A minibinder against a DUF4440 domain-containing protein

Our target was a DUF4440 domain-containing protein from Sphingomonadales. Here is its sequence, which may represent just one domain: MRARLALTLAPILTGLLLAGTAPAAARQPGRARFFPDPSSVFSADIAFNRLAAEKGLWAAYRATAAEDAVLLVPKAESAKSWLKGRKDDPARAMSWQAYRAFVSCDGRMAATTGTWRRRDGAQGEFVTLWRRDRKGDWKWAFDSRLPGEALPEPPEALEGRVARCKGAPAGAPPTTGPGRDGPPPSPPPSGKDAAIPDDGSLMLSYVVQKDGSREVRLSVWNGAGYDVAVDQRGMAAQ

The site lay along a beta sheet and its neighbouring loops, a surface mixing hydrophobic and charged side chains. We started from this 70-residue minibinder: MIKVKLPDGTEVVFPYSKKIVKRIAEEPESEFAKAFIKAMVKQILEFGEEPLTEEEARKLVEKKIKEAAK

The binder's second strand paired with the target backbone at Tyr206, while its second helix lay across the target's Met203, Arg217, Trp221 and Tyr226. All structures and binding effects here were computed, not measured in experiments. Each candidate was made from, and compared with, the best design so far, which I'll call the parent.

The first candidate carried Q43E, in the second helix, where Gln43 hydrogen-bonded to the target's Ser205 and Ser219. In the prediction, this seemed to hurt binding badly. Glu43 kept the Ser205 bond and traded the other for a salt bridge to target Arg217. Perhaps that bridge could not repay the cost of stripping water from a charged group.

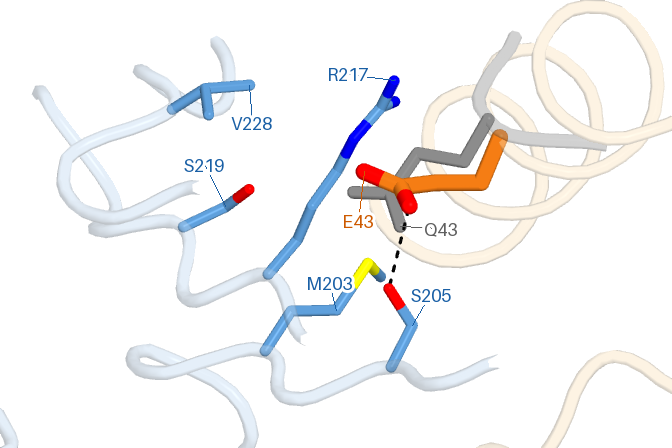
Q43E, with the old side chain in gray, the new one in orange, and target residues including Ser205, Arg217 and Ser219 in blue. Dashes in these pictures mark polar contacts in a single prediction; the text goes by what most predictions agree on, which may be fewer bonds.

Next came S30D/F47I. The binder's loop residue Ser30 had no lasting contact, while Phe47, in the second helix, rested on the target's Val207, Glu215 and Arg217. What this pair did to predicted binding was reduce it sharply. Asp30 remained unengaged, and Ile47 reached only Val207. I suspect the lost coverage, although neither substitution was tested alone.

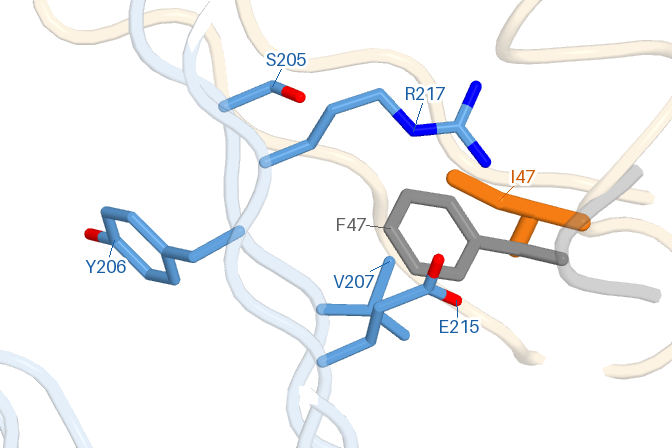
F47I beside target Val207, Glu215 and Arg217.

P15I changed the binder's second strand, where proline lay against the target's Leu204 and Tyr206. The way I read the prediction, this was a gain for binding, and it became the parent. Ile15 added contact with target Phe142 and a backbone hydrogen bond to Leu204, though some neighbouring contacts were lost. Proline lacks an amide hydrogen, so replacing it probably let the strands pair more fully.

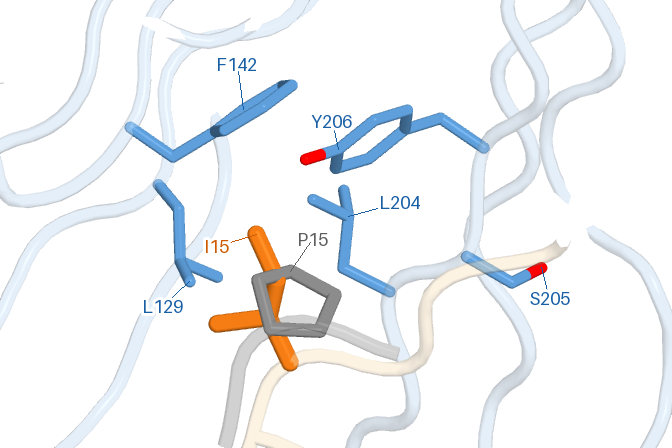
P15I with target Phe142, Leu204 and Tyr206.

I20G/Q43Y replaced Ile20, which touched target residues Asp198 to Gly200 from the first helix, and Gln43, with its bonds to the target's serines. Predicted affinity fell far below the parent's. The complex could not be modelled reliably, so there were no new contacts to interpret. Glycine might have loosened the helix, or tyrosine might have crowded the interface.

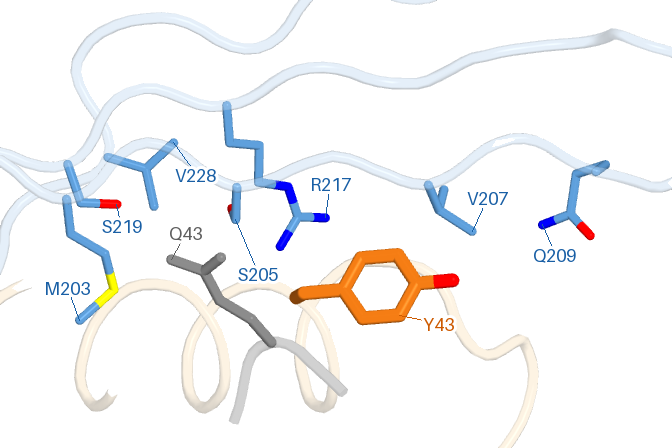
Q43Y laid onto the parent's pose, near target Ser205, Arg217 and Ser219.

Q43T/F47W changed that same glutamine along with Phe47, still seated on the target's Val207, Glu215 and Arg217. Here the computed call was that binding went up, and both substitutions were carried forward. Thr43 hydrogen-bonded to Arg217. Trp47 kept phenylalanine's partners, spread onto the target's Ser205, Tyr206 and Val216, and made a hydrogen bond to Glu215 and a backbone one to Gln209. The larger ring plausibly covered the sheet better, but the credit belonged to the pair.

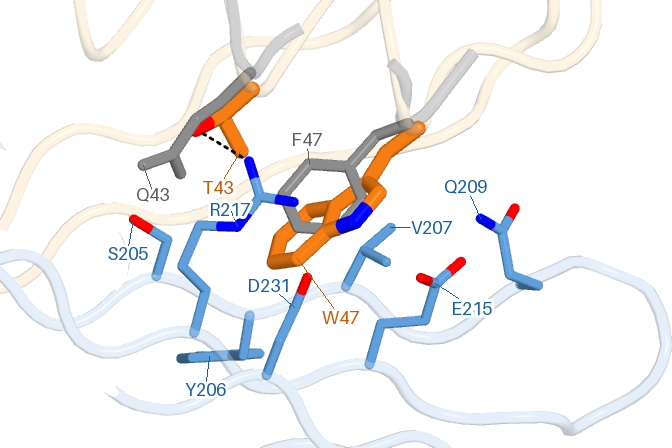
Q43T/F47W among target Val207, Gln209, Glu215 and Arg217.

In E11R/S17F, the binder's strand residue Glu11 had only grazed target Tyr206 to Val208, and its loop residue Ser17 had brushed Asp199. The predicted binding call was essentially no change, so the parent stayed. Arg11 remained marginal, while Phe17 settled against the target's Met109 and Asp199. These positions may have been too peripheral to matter much.

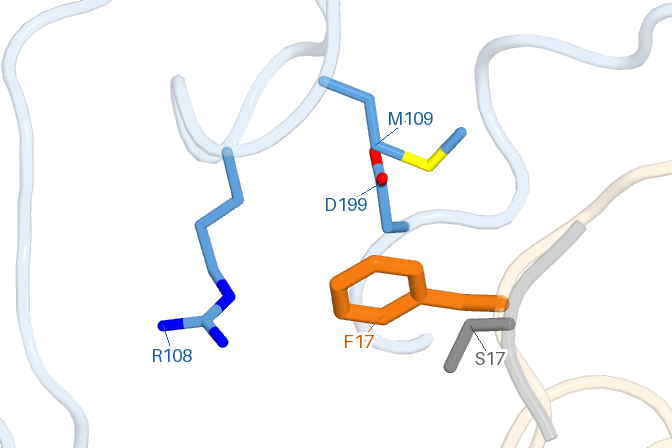
S17F near target Arg108, Met109 and Asp199.

K19E reversed a charge in the binder's first helix, where Lys19 had no regular partner on the target. This seemed not to matter for modelled binding, and it was not kept. Glu19 found no partner either, which probably explained the indifference.

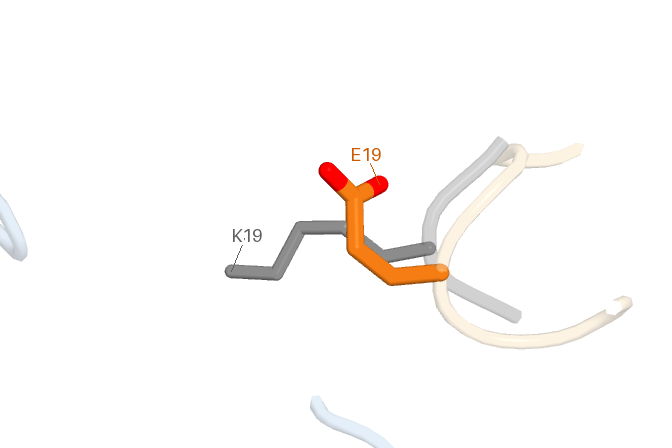
K19E, with no target residue close enough to draw.

F36V/E46D altered the second helix, where Phe36 touched the target's Met203 and Tyr226, and Glu46 formed a salt bridge with Arg217. What this candidate did to predicted binding was improve it, making it the new parent. Val36 retained only Tyr226, Asp46 kept the bridge, and the binder's Thr10 picked up target Lys210. Smaller side chains may have let the helix settle better, but the contacts did not clearly explain the gain.

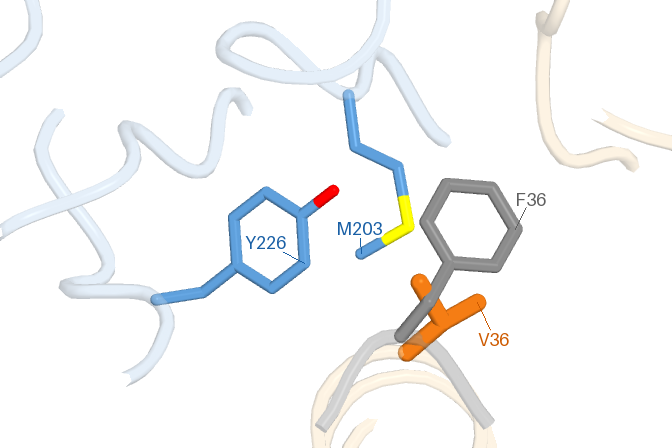
F36V beside target Met203 and Tyr226.

Then came I15M/E31R. The binder's Ile15 by now touched the target's Leu129, Phe142, Leu204 and Tyr206, while Glu31, in the second helix, had no stable contact. As I saw it, this was a non-event for predicted binding, and the parent stood. Met15 lost Leu129 but kept the rest, including the backbone bond, which apparently sufficed. Arg31 merely skimmed target Trp221 and Ala224.

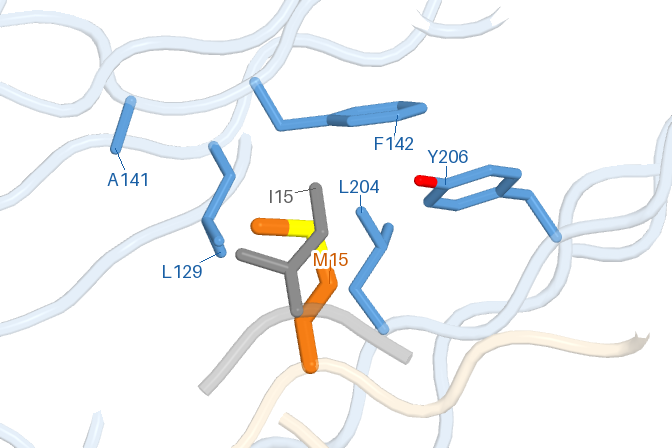
I15M with target Leu129, Phe142, Leu204 and Tyr206.

E49K swapped the charge of a binder loop residue that leaned on target Gln209. Computed affinity showed no real departure from the parent, which was retained. Lys49 leaned on the same glutamine, suggesting that this contact did not depend on charge.

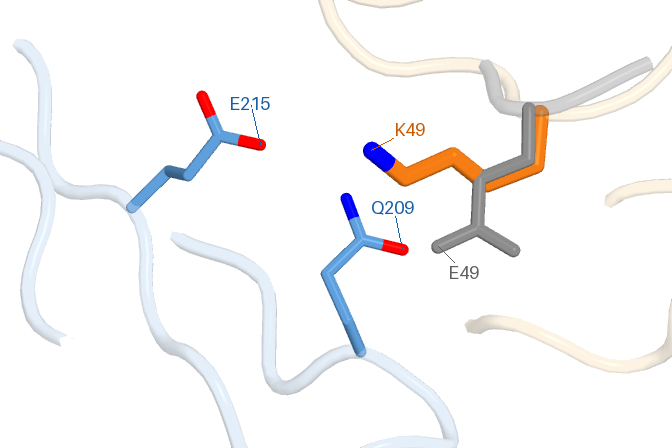
E49K near target Gln209 and Glu215.

E27N/W47M replaced the binder's Glu27, an unengaged loop residue, and Trp47, with its broad footprint around target Val207 and Glu215. Here the call was that predicted binding stayed flat, and neither was adopted. Asn27 stayed unengaged. Met47 lost the target's Val216 and Arg217 and the hydrogen bond to Glu215, but still covered Ser205 to Val207 and Glu215. A long, flexible hydrophobic side chain could apparently stand in for the ring.

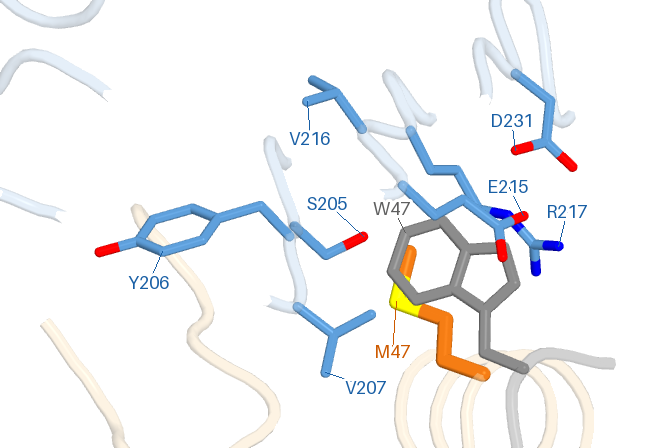
W47M among target Ser205, Val207, Glu215 and Arg217.

D8A/D46L removed two binder acids: Asp8, in a loop with a backbone hydrogen bond to target Lys210, and Asp46, bridged to target Arg217. The modelled binding call was no appreciable change, so both aspartates stayed. Ala8 and Leu46 hardly reached those partners, and Thr43's bond to Arg217 also disappeared. I inferred that these polar links added little net strength, perhaps because water competed for them.

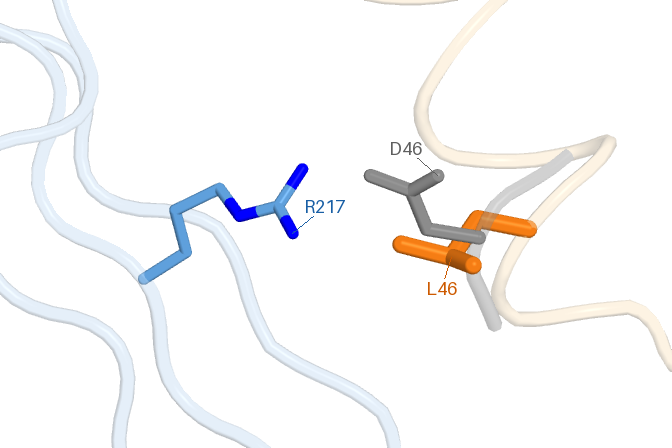
D46L beside target Arg217.

I20N put a polar side chain in the first helix, where Ile20 now rested on the target's Pro197 and Gly200. It seemed to make little difference to predicted binding and was left behind. Asn20 still touched Pro197 and hydrogen-bonded to its backbone, possibly making up for lost hydrophobic contact.

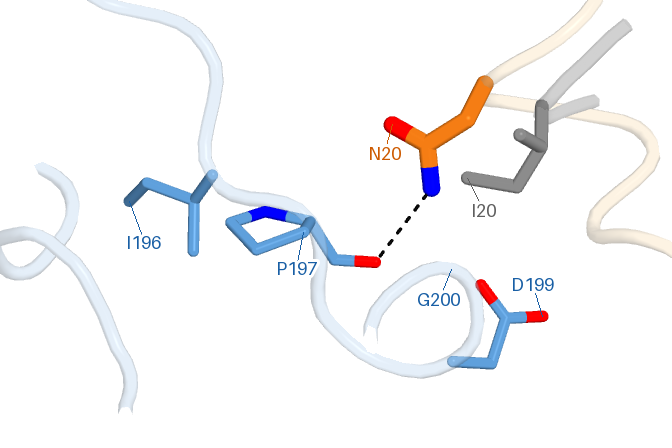
I20N with target Pro197, Asp199 and Gly200.

I20E/A39L changed the same isoleucine together with Ala39, which touched target Tyr226 from the second helix. What the pair did to computed binding was essentially nothing, and the parent remained. Glu20 formed a salt bridge with target Lys166, and Leu39 extended to Met203 and Ser219. Contacts lost elsewhere, including Thr43's bond to target Arg217, may have offset these additions.

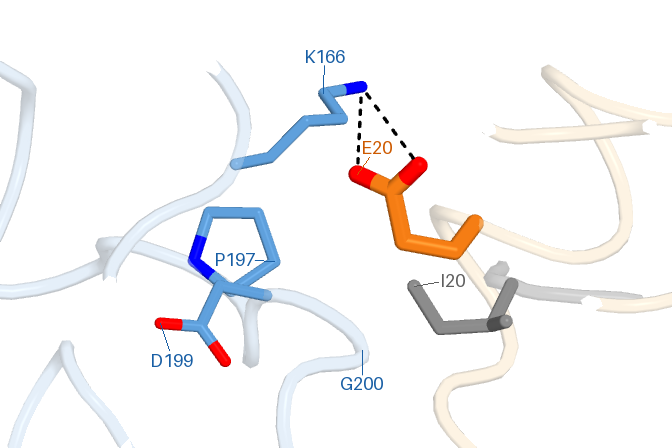
I20E near target Lys166, Asp199 and Gly200.

E31R was also tried alone, at the helix position where the binder's glutamate had no persistent partner. To my eye, the prediction made it a non-event, and it was not carried forward. Arg31 gained a backbone hydrogen bond to target Asp193, perhaps too exposed to add much.

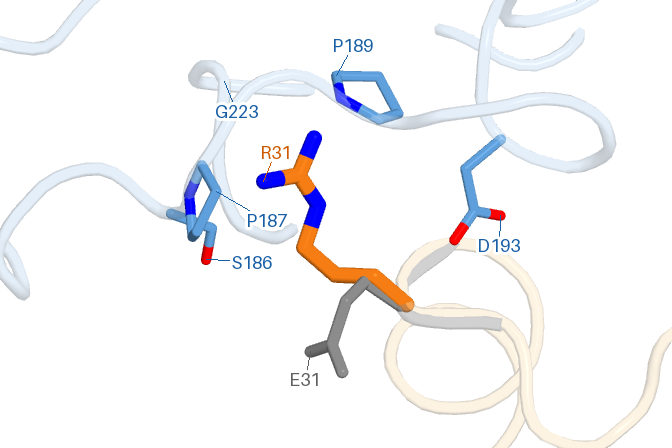
E31R with target Pro189, Asp193 and Gly223.

I15K/Y16A replaced the binder's Ile15, on the hydrophobic patch around target Leu204, and the adjoining loop residue Tyr16, which touched target Gly200 and Met203 and hydrogen-bonded to Tyr226. Predicted affinity declined from the parent's, and the pair was dropped. Lys15 kept the backbone bond but lost the target's Leu129 and Tyr206. Ala16 held no lasting contact, and the binder's Phe14 lost Met203. Either the charge on a hydrophobic patch or the missing ring could have been responsible.

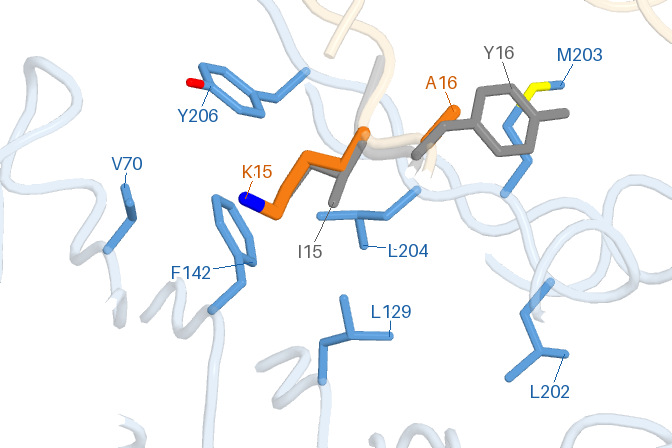
I15K/Y16A among target Leu129, Phe142, Met203, Leu204 and Tyr206.

The best design therefore carried P15I/F36V/Q43T/E46D/F47W, and its predicted binding was far better than the starting design's. Here is its sequence: MIKVKLPDGTEVVFIYSKKIVKRIAEEPESEFAKAVIKAMVKTILDWGEEPLTEEEARKLVEKKIKEAAK

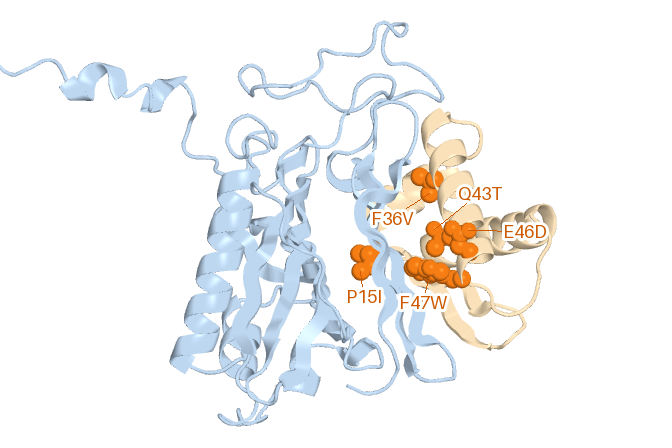
The final complex, with the target in pale blue, the binder in pale orange and the substituted side chains as orange spheres.

So what did this target want? The predictions favored a binder strand paired through positions 13 and 15 with the target's Tyr206 and Leu204, with isoleucine or methionine at 15. On the second helix, they favored tryptophan or methionine at 47 alongside threonine at 43, and valine at 36 introduced with aspartate at 46, although that salt bridge appeared dispensable. The binder's Phe14, Tyr16 and Phe32 supplied further aromatic contacts around target Met203 and Trp221, while positions 19, 31 and 49 tolerated charge reversal and position 20 accepted polar residues.

The predictions argued against proline at 15 and glutamate at 43. With less certainty, because each came with another substitution, they also disfavored isoleucine at 47, tyrosine at 43, glycine at 20, lysine at 15 and alanine at 16.